A nanobody against ribose-5-phosphate isomerase A, one change at a time

The starting design is a nanobody that lies against a mostly helical face of ribose-5-phosphate isomerase A, touching it with all three CDR loops and part of its framework.

Target sequence: MSIEDAKKAAAFQAVDENLKNHKIIGIGSGSTVVYAVKRIADWERKDLICIPSSFQATQLIVSNGLTLGSLDQYPKVDITFDGADEIDDDLNLIKGGGGCQVQEKILAYNSKRVIIVADFNKDSKILGEKWKKGVPIEVIPGAYVPIMKKIEEMKGVPTLRMGVNKAGPVITDNGNFIIDADFGLIKNPLNLELELIRIPGVVETGLFIDIANACYIGMEDGSVKEVMK

Starting nanobody: QWQLVESGGGLVQAGGSLRLSCTASGFNISKEDSAWYRQTAGNEREWVAFIISEKVQNYAKSVKGRFTISRDNAKNTVYLQMNSLKPEDTAVYYCATTPDEDSPGGRMHWGQGTPVTVSS

Co-folded model of the target and the binder:
Amino acid sequence: MSIEDAKKAAAFQAVDENLKNHKIIGIGSGSTVVYAVKRIADWERKDLICIPSSFQATQLIVSNGLTLGSLDQYPKVDITFDGADEIDDDLNLIKGGGGCQVQEKILAYNSKRVIIVADFNKDSKILGEKWKKGVPIEVIPGAYVPIMKKIEEMKGVPTLRMGVNKAGPVITDNGNFIIDADFGLIKNPLNLELELIRIPGVVETGLFIDIANACYIGMEDGSVKEVMK
Amino acid sequence: QWQLVESGGGLVQAGGSLRLSCTASGFNISKEDSAWYRQTAGNEREWVAFIISEKVQNYAKSVKGRFTISRDNAKNTVYLQMNSLKPEDTAVYYCATTPDEDSPGGRMHWGQGTPVTVSS
């Protein structure tokens, strides 16, 4: 069974079970979210307002004929569908492989329910088990060197995320840099997030703690594993 | 031009079985993701089952273990085998299909529905 079929199954089941009568829908980022947005559009609801977490999410909403909205008009979101780079047994997440974790976390924080969709390659017992690219950390550009040194003091291995076809770093939708910080296995994600977020110049981390309400995970055998908080 | 026609609905006693059929015309159902939904009066449609491939079929919790979705590509038909029926399964059942994800911009097609009544 292909990974794409697993992503599709997770996204379809998540939307089909949870869209219900909700009207203000948060849209995350990533390849699995593409299938969720397509499925939302399949319902042909004309009353939906979709709030994007990123430039990609905006493009997905528009290209699927859905109505675009913002937190300025709709600061309380009914339900958000989003992906993850890794999920542990307690529904803690690593997100930000696409550099969108700030808006994704803002959107999730302002949502009544947060539903994560993923394939089996994201399903771990401990964060850092499968995702080896490090915790994505958005930082103010002028602070990136001091923050990298602090991460080294914390026993992490920091890497400034460099652009493709650009002689320079990735620039986020907020105009900031991304540091990918490898801490190996993350046995206490809450403590790590608290240590990182208090460093001056850190805008937000890719550690999503106590945010997800449910995860729908497409399994290798074609089933969909549902984990509730 | 594109059409989905459901059949096989009717009145059945609780504990009984029905097999719903959904036959496509004007397109090839083998290139579509197919699903069954149901609706009771005054309520939103709810998802029942979907089939993406021979190995990828999934079901709503309320029907898992009792209902089976399948597809016969030679007959261009999707089936829903409904066993151990309960009065709460009473609804209008709709077949729906959507193009493969490799065909962006495709739209979901809905049938007109087939009513199922399960008497206690």

Residues are numbered sequentially along each chain, not by an antibody scheme. All structures, and all judgments of whether a change strengthens, weakens or preserves binding, are computed rather than measured.

The nanobody's Trp47, Phe50 and Ile52 cover a helical stretch of the target from Lys8 to Glu17. Its Asp33 forms a salt bridge with target Lys8, and its Tyr37 hydrogen-bonds to target Asp16 and Arg39. Binder Val56, Asn58 and Lys61 meet the target's C-terminal strand, while CDR3 reaches the target helix carrying Lys38 and Asp42. This design is the current lead until a candidate beats it.

At first look, V56F in CDR2 is predicted to hurt binding. Val56 rests against target Met1 and Gly222. The larger phenylalanine keeps Gly222 but trades Met1 for target Asp5 and Ala6. An aromatic ring may be a poor neighbor for the charged aspartate, and valine stays.

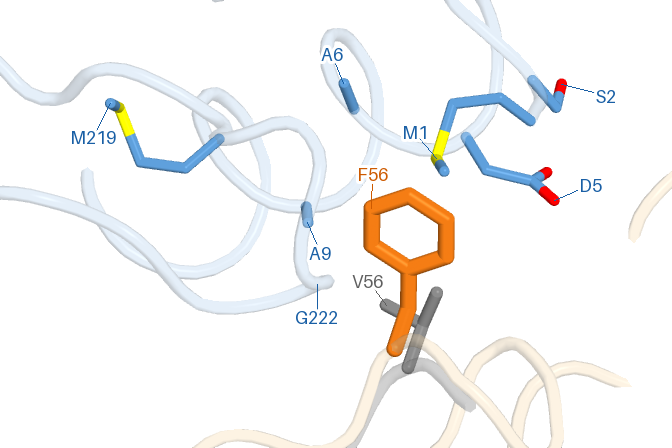
V56F is shown near target Met1, Asp5, Ala6 and Gly222, with the old side chain gray, the new one orange and target residues blue. These views use one predicted model apiece and draw its polar contacts as dashes; a bond that most other predictions lack is treated as absent in the text.

After S53L, also in CDR2, the nanobody is expected to bind much more loosely. Ser53 only grazes target Asp5, yet with leucine there the nanobody cannot be placed reliably on the target. The loop may need a small or polar residue here, though so faint a contact does not settle the cause.

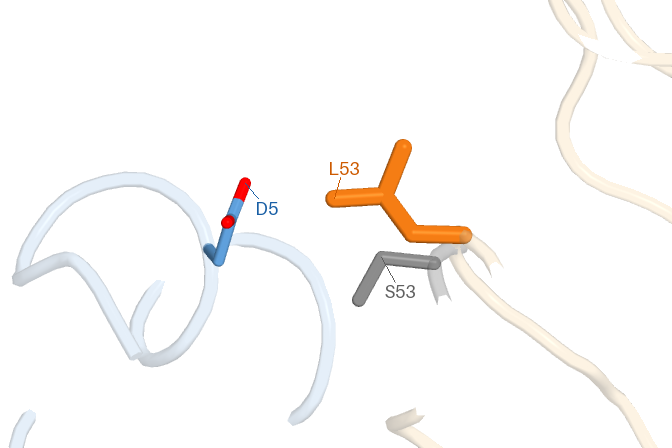
S53L is shown beside target Asp5.

Set against the current lead, the I52Y candidate is a far weaker binder in the prediction. Ile52 of CDR2 nestles against target Lys8, Ala9 and Phe12, whereas the tyrosine version yields no dependable model of the complex. A compact hydrophobic side chain suits this patch, which probably lacks room for a long ring with a polar tip.

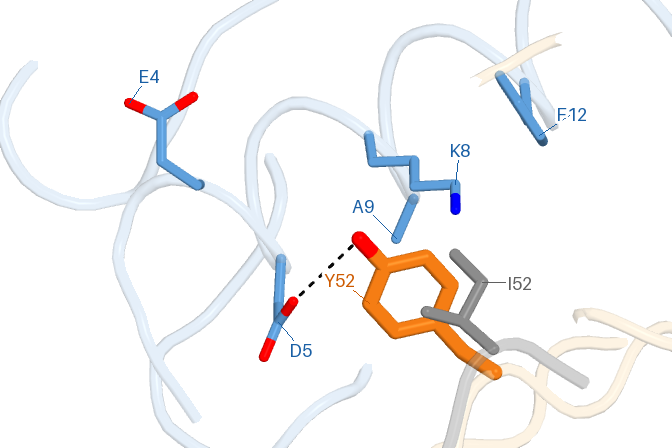
I52Y is shown with target Lys8, Ala9 and Phe12.

With E32Y installed in CDR1, the nanobody is predicted to be an inferior binder. Neither glutamate nor tyrosine makes lasting contact with the target. The differences appear in CDR3: Arg107 meets target Glu44, and Met108 gains a backbone hydrogen bond to target Asp42 and contact with target Trp43, while Thr98 loses its hydrogen bond to Asp42. These mixed shifts do not clearly explain the result, and the change is dropped.

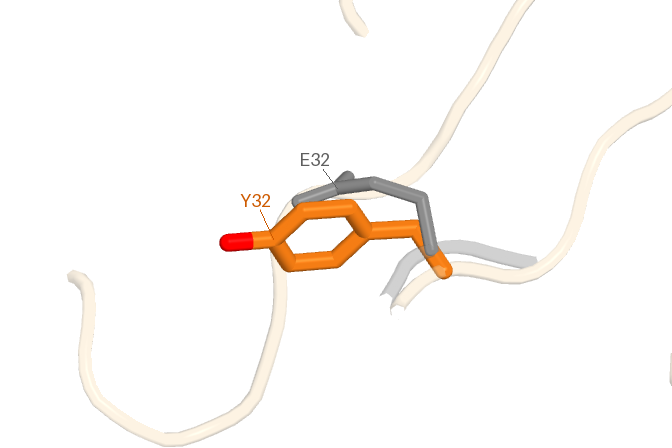
E32Y is shown with no target residue close enough to draw.

Introduced into CDR3, T98W severely impairs modelled binding. The hydroxyl-bearing Thr98 hydrogen-bonds to target Lys38 and Asp42, but with tryptophan no convincing bound arrangement emerges. The likely trouble is that a bulky ring replaces a small polar group next to two charged side chains.

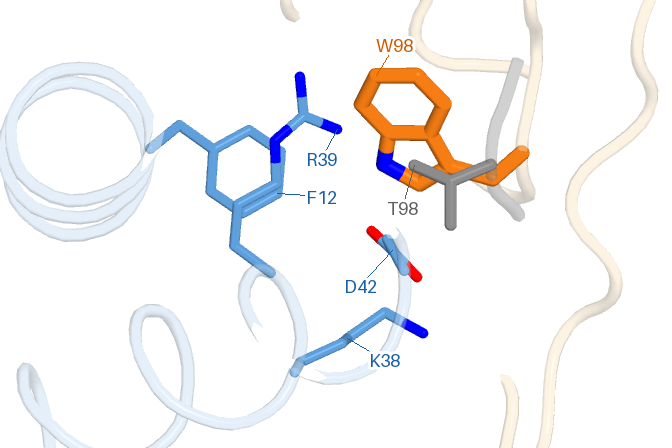
T98W is shown with target Phe12, Lys38, Arg39 and Asp42.

According to the prediction, the D33L candidate binds far worse than the current lead. Asp33 in CDR1 pairs with the positive charge of target Lys8 and lies against target Phe12. Leucine is similarly branched but uncharged, and with it the nanobody's placement becomes uncertain. This suggests that the salt bridge matters more than any hydrophobic contact leucine could offer.

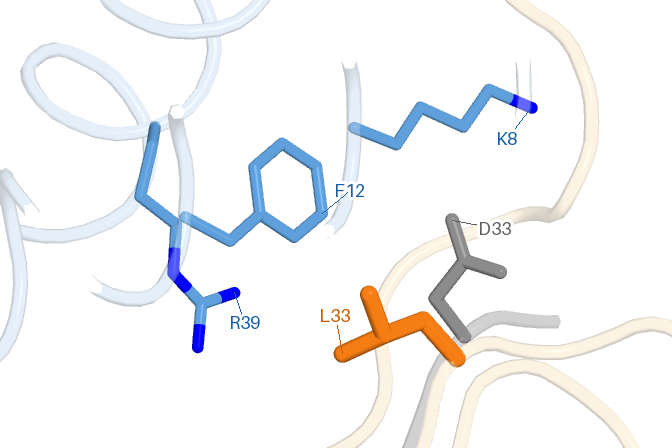
D33L is shown with target Lys8, Phe12 and Arg39.

A quick computed check of M108F in CDR3 suggests that it helps binding. Met108 touches only target Asp42, while phenylalanine spreads across target Arg39, Asp42 and Trp43. A flat, rigid ring can lie well against arginine and tryptophan, which plausibly accounts for the gain. Nearby, binder Arg107 now reaches target Glu44 and binder Trp110 reaches Trp43, although binder Thr98 gives up its hydrogen bond to Asp42. M108F is carried forward in the current lead.

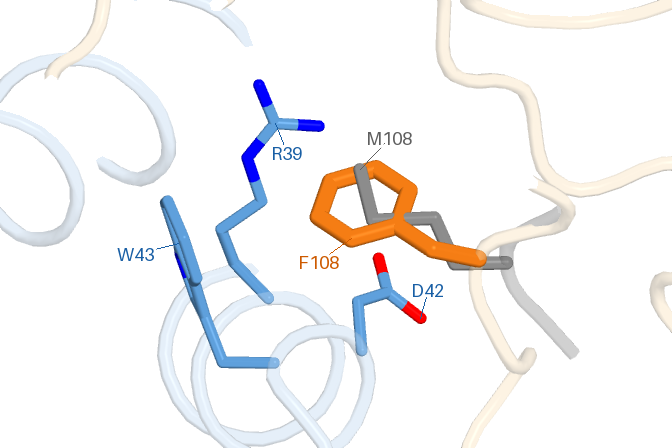
M108F is shown with target Arg39, Asp42 and Trp43.

After V56F is added to this new lead, the model says it likely binds more loosely. The ring again leaves target Met1 and keeps Gly222, this time touching target Ala9 as well as Asp5 and Ala6. Touching more of the target evidently need not mean fitting it better, and Val56 is retained.

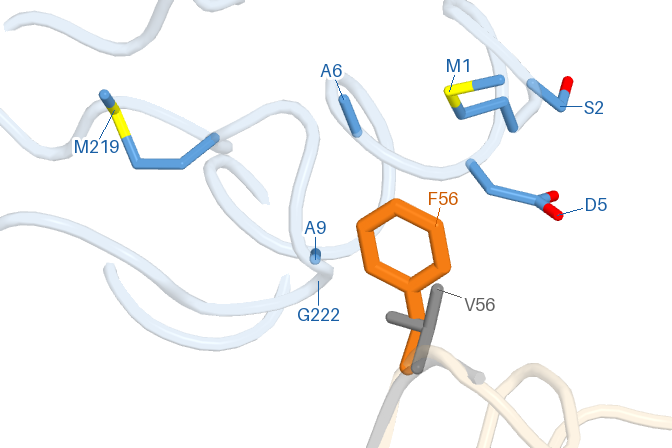
V56F is shown with target Met1, Asp5, Ala6, Ala9 and Gly222.

The G106S candidate, compared with the current lead, is predicted to be a stronger binder. Glycine and serine at this CDR3 position both merely brush target Lys38 and Asp42, so direct contact explains little. The neighboring binder residue, Arg107, gains contact with target Ala41 and a hydrogen bond to the backbone of target Asn64. Serine is less flexible than glycine and may steady the loop in a useful shape. G106S joins M108F in the current lead.

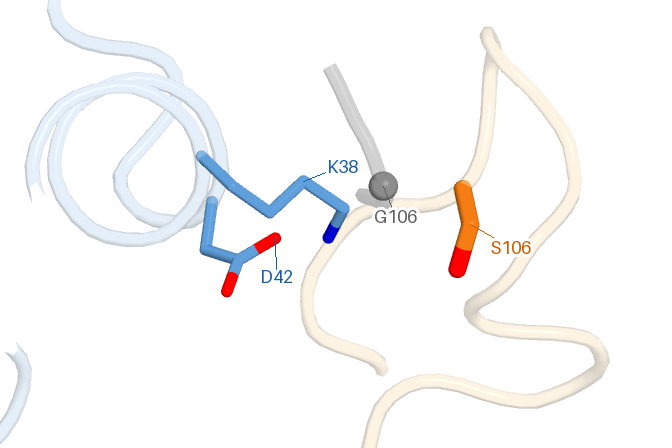
G106S is shown with target Lys38 and Asp42.

With V56F installed alongside those two changes, the nanobody is expected to prove a poorer binder. Here phenylalanine keeps both of valine's partners, target Met1 and Gly222, and adds target Asp5, Ala6 and Ala9. Losing Met1 therefore cannot be the general explanation for this change's results. The ring's bulk, or its closeness to Asp5, is a more consistent guess. The lead is unchanged.

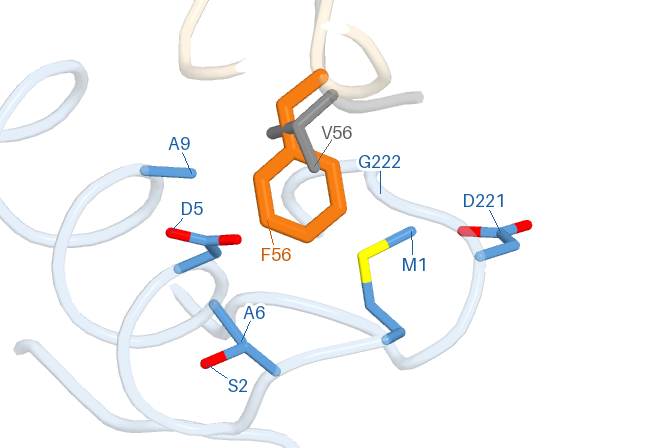
V56F is shown among target Met1, Asp5, Ala6, Ala9, Asp221 and Gly222.

When introduced into CDR2, F50V greatly weakens predicted binding. Phe50 covers target Ala9, Phe12 and Gln13. Valine loses all of these and makes only glancing contact with target Arg39. Both side chains are hydrophobic, so it is probably the ring's reach and broad face that this position needs. Phenylalanine stays.

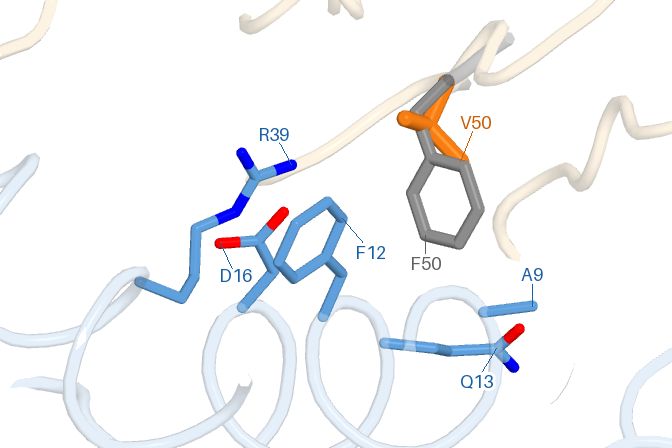
F50V is shown with target Ala9, Phe12, Gln13 and Arg39.

By the prediction, the F108L candidate binds much worse than the current lead. In that lead, Phe108 lies against target Arg39, Asp42 and Trp43, and its backbone hydrogen-bonds to that of Asp42. Leucine retains only the packing against Asp42, and binder Trp110 also loses touch with Trp43. Leucine thus resembles the original methionine, supporting the idea that an aromatic ring is what suits this site. Phe108 is kept.

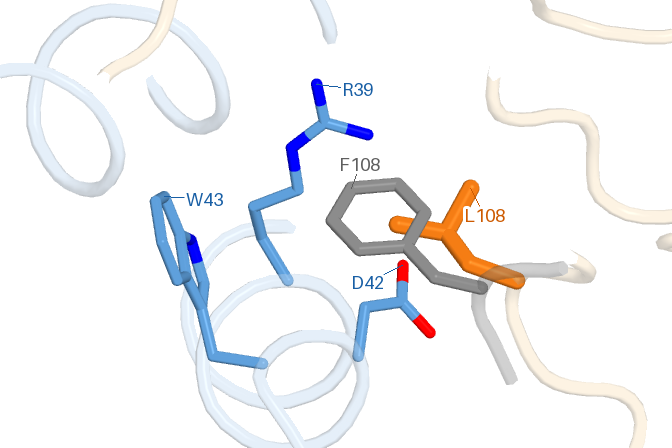
F108L is shown with target Arg39, Asp42 and Trp43.

On a quick reading of the prediction, N58S in CDR2 seems neutral for binding. Asn58 hydrogen-bonds to the backbone of target Gly222 and Val224 and leans on Val224. The shorter serine bonds to target Gln13 instead. One polar attachment may roughly compensate for the other, and with no clear gain the current lead keeps asparagine.

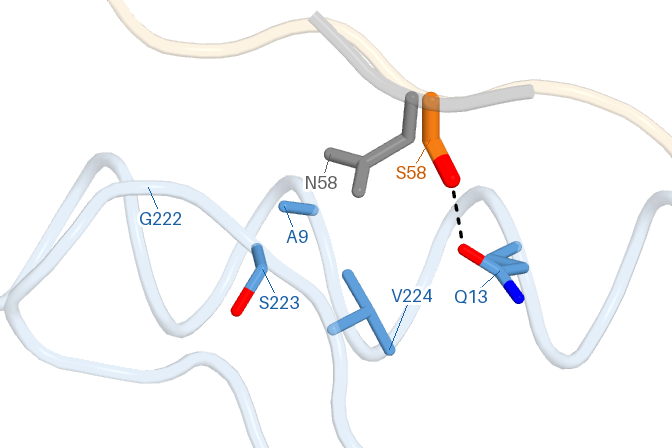
N58S is shown with target Gln13, Gly222 and Val224.

After T98S in CDR3, the nanobody is predicted to bind more tightly. In the current lead, Thr98 has only a faint touch on target Lys38 and Asp42, and serine restores hydrogen bonds to both. It keeps the hydroxyl but sheds a methyl group, which may let it turn more freely toward its partners. The backbone of binder Pro99 also bonds to Lys38, and binder Arg107 forms a salt bridge with target Glu44. In exchange, Arg107 leaves target Ala41, and binder Glu101 loses a salt bridge with target Lys8. The change is kept.

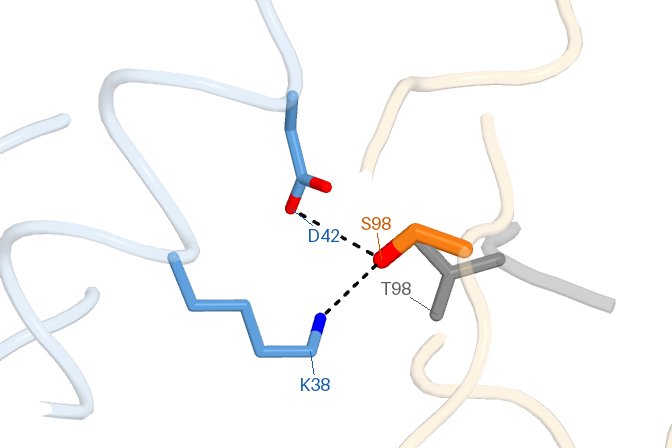
T98S is shown with target Lys38 and Asp42.

The best design overall combines T98S, G106S and M108F. It is predicted to bind far better than the starting nanobody, and its interface is modelled with confidence. In that model, binder Ser106 also hydrogen-bonds to target Asp42.

Final nanobody: QWQLVESGGGLVQAGGSLRLSCTASGFNISKEDSAWYRQTAGNEREWVAFIISEKVQNYAKSVKGRFTISRDNAKNTVYLQMNSLKPEDTAVYYCATSPDEDSPGSRFHWGQGTPVTVSS

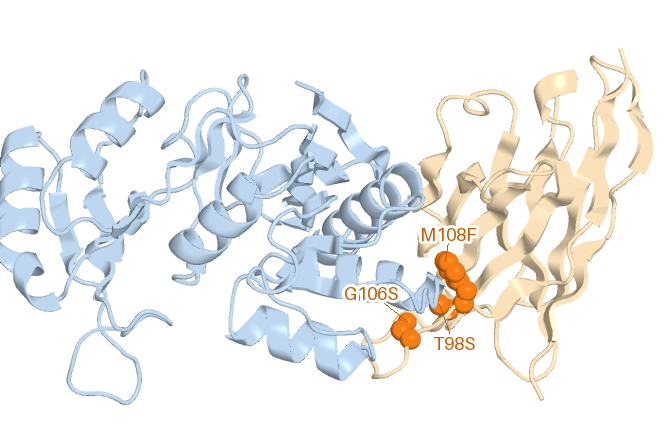
The whole final complex is shown with the target pale blue, the binder pale orange and the side chains that differ from the start as orange spheres.

Against this target, the predictions favor a closely fitted core over the helix bearing Lys8, Ala9 and Phe12. On the binder, that means an aromatic ring at position 50, a compact hydrophobic side chain at 52 and a negative charge at 33. Framework residues Tyr37, Trp47 and Lys61 make the same contacts in the starting and final designs, though no candidate tests them. Along the target stretch from Lys38 to Glu44, the predictions favor a CDR3 with phenylalanine at 108, a small hydrogen-bonding serine at 98, and serine over glycine at 106. Binder position 58 accepts either asparagine or serine.

The predictions disfavor added bulk at binder positions 52, 53, 56 and 98, tyrosine at 32, leucine in place of the charge at 33, and aliphatic replacements for the rings at 50 and 108. An added ring pays off where it can lie against target Arg39 and Trp43, while target Lys38 and Asp42 appear best served by small polar side chains.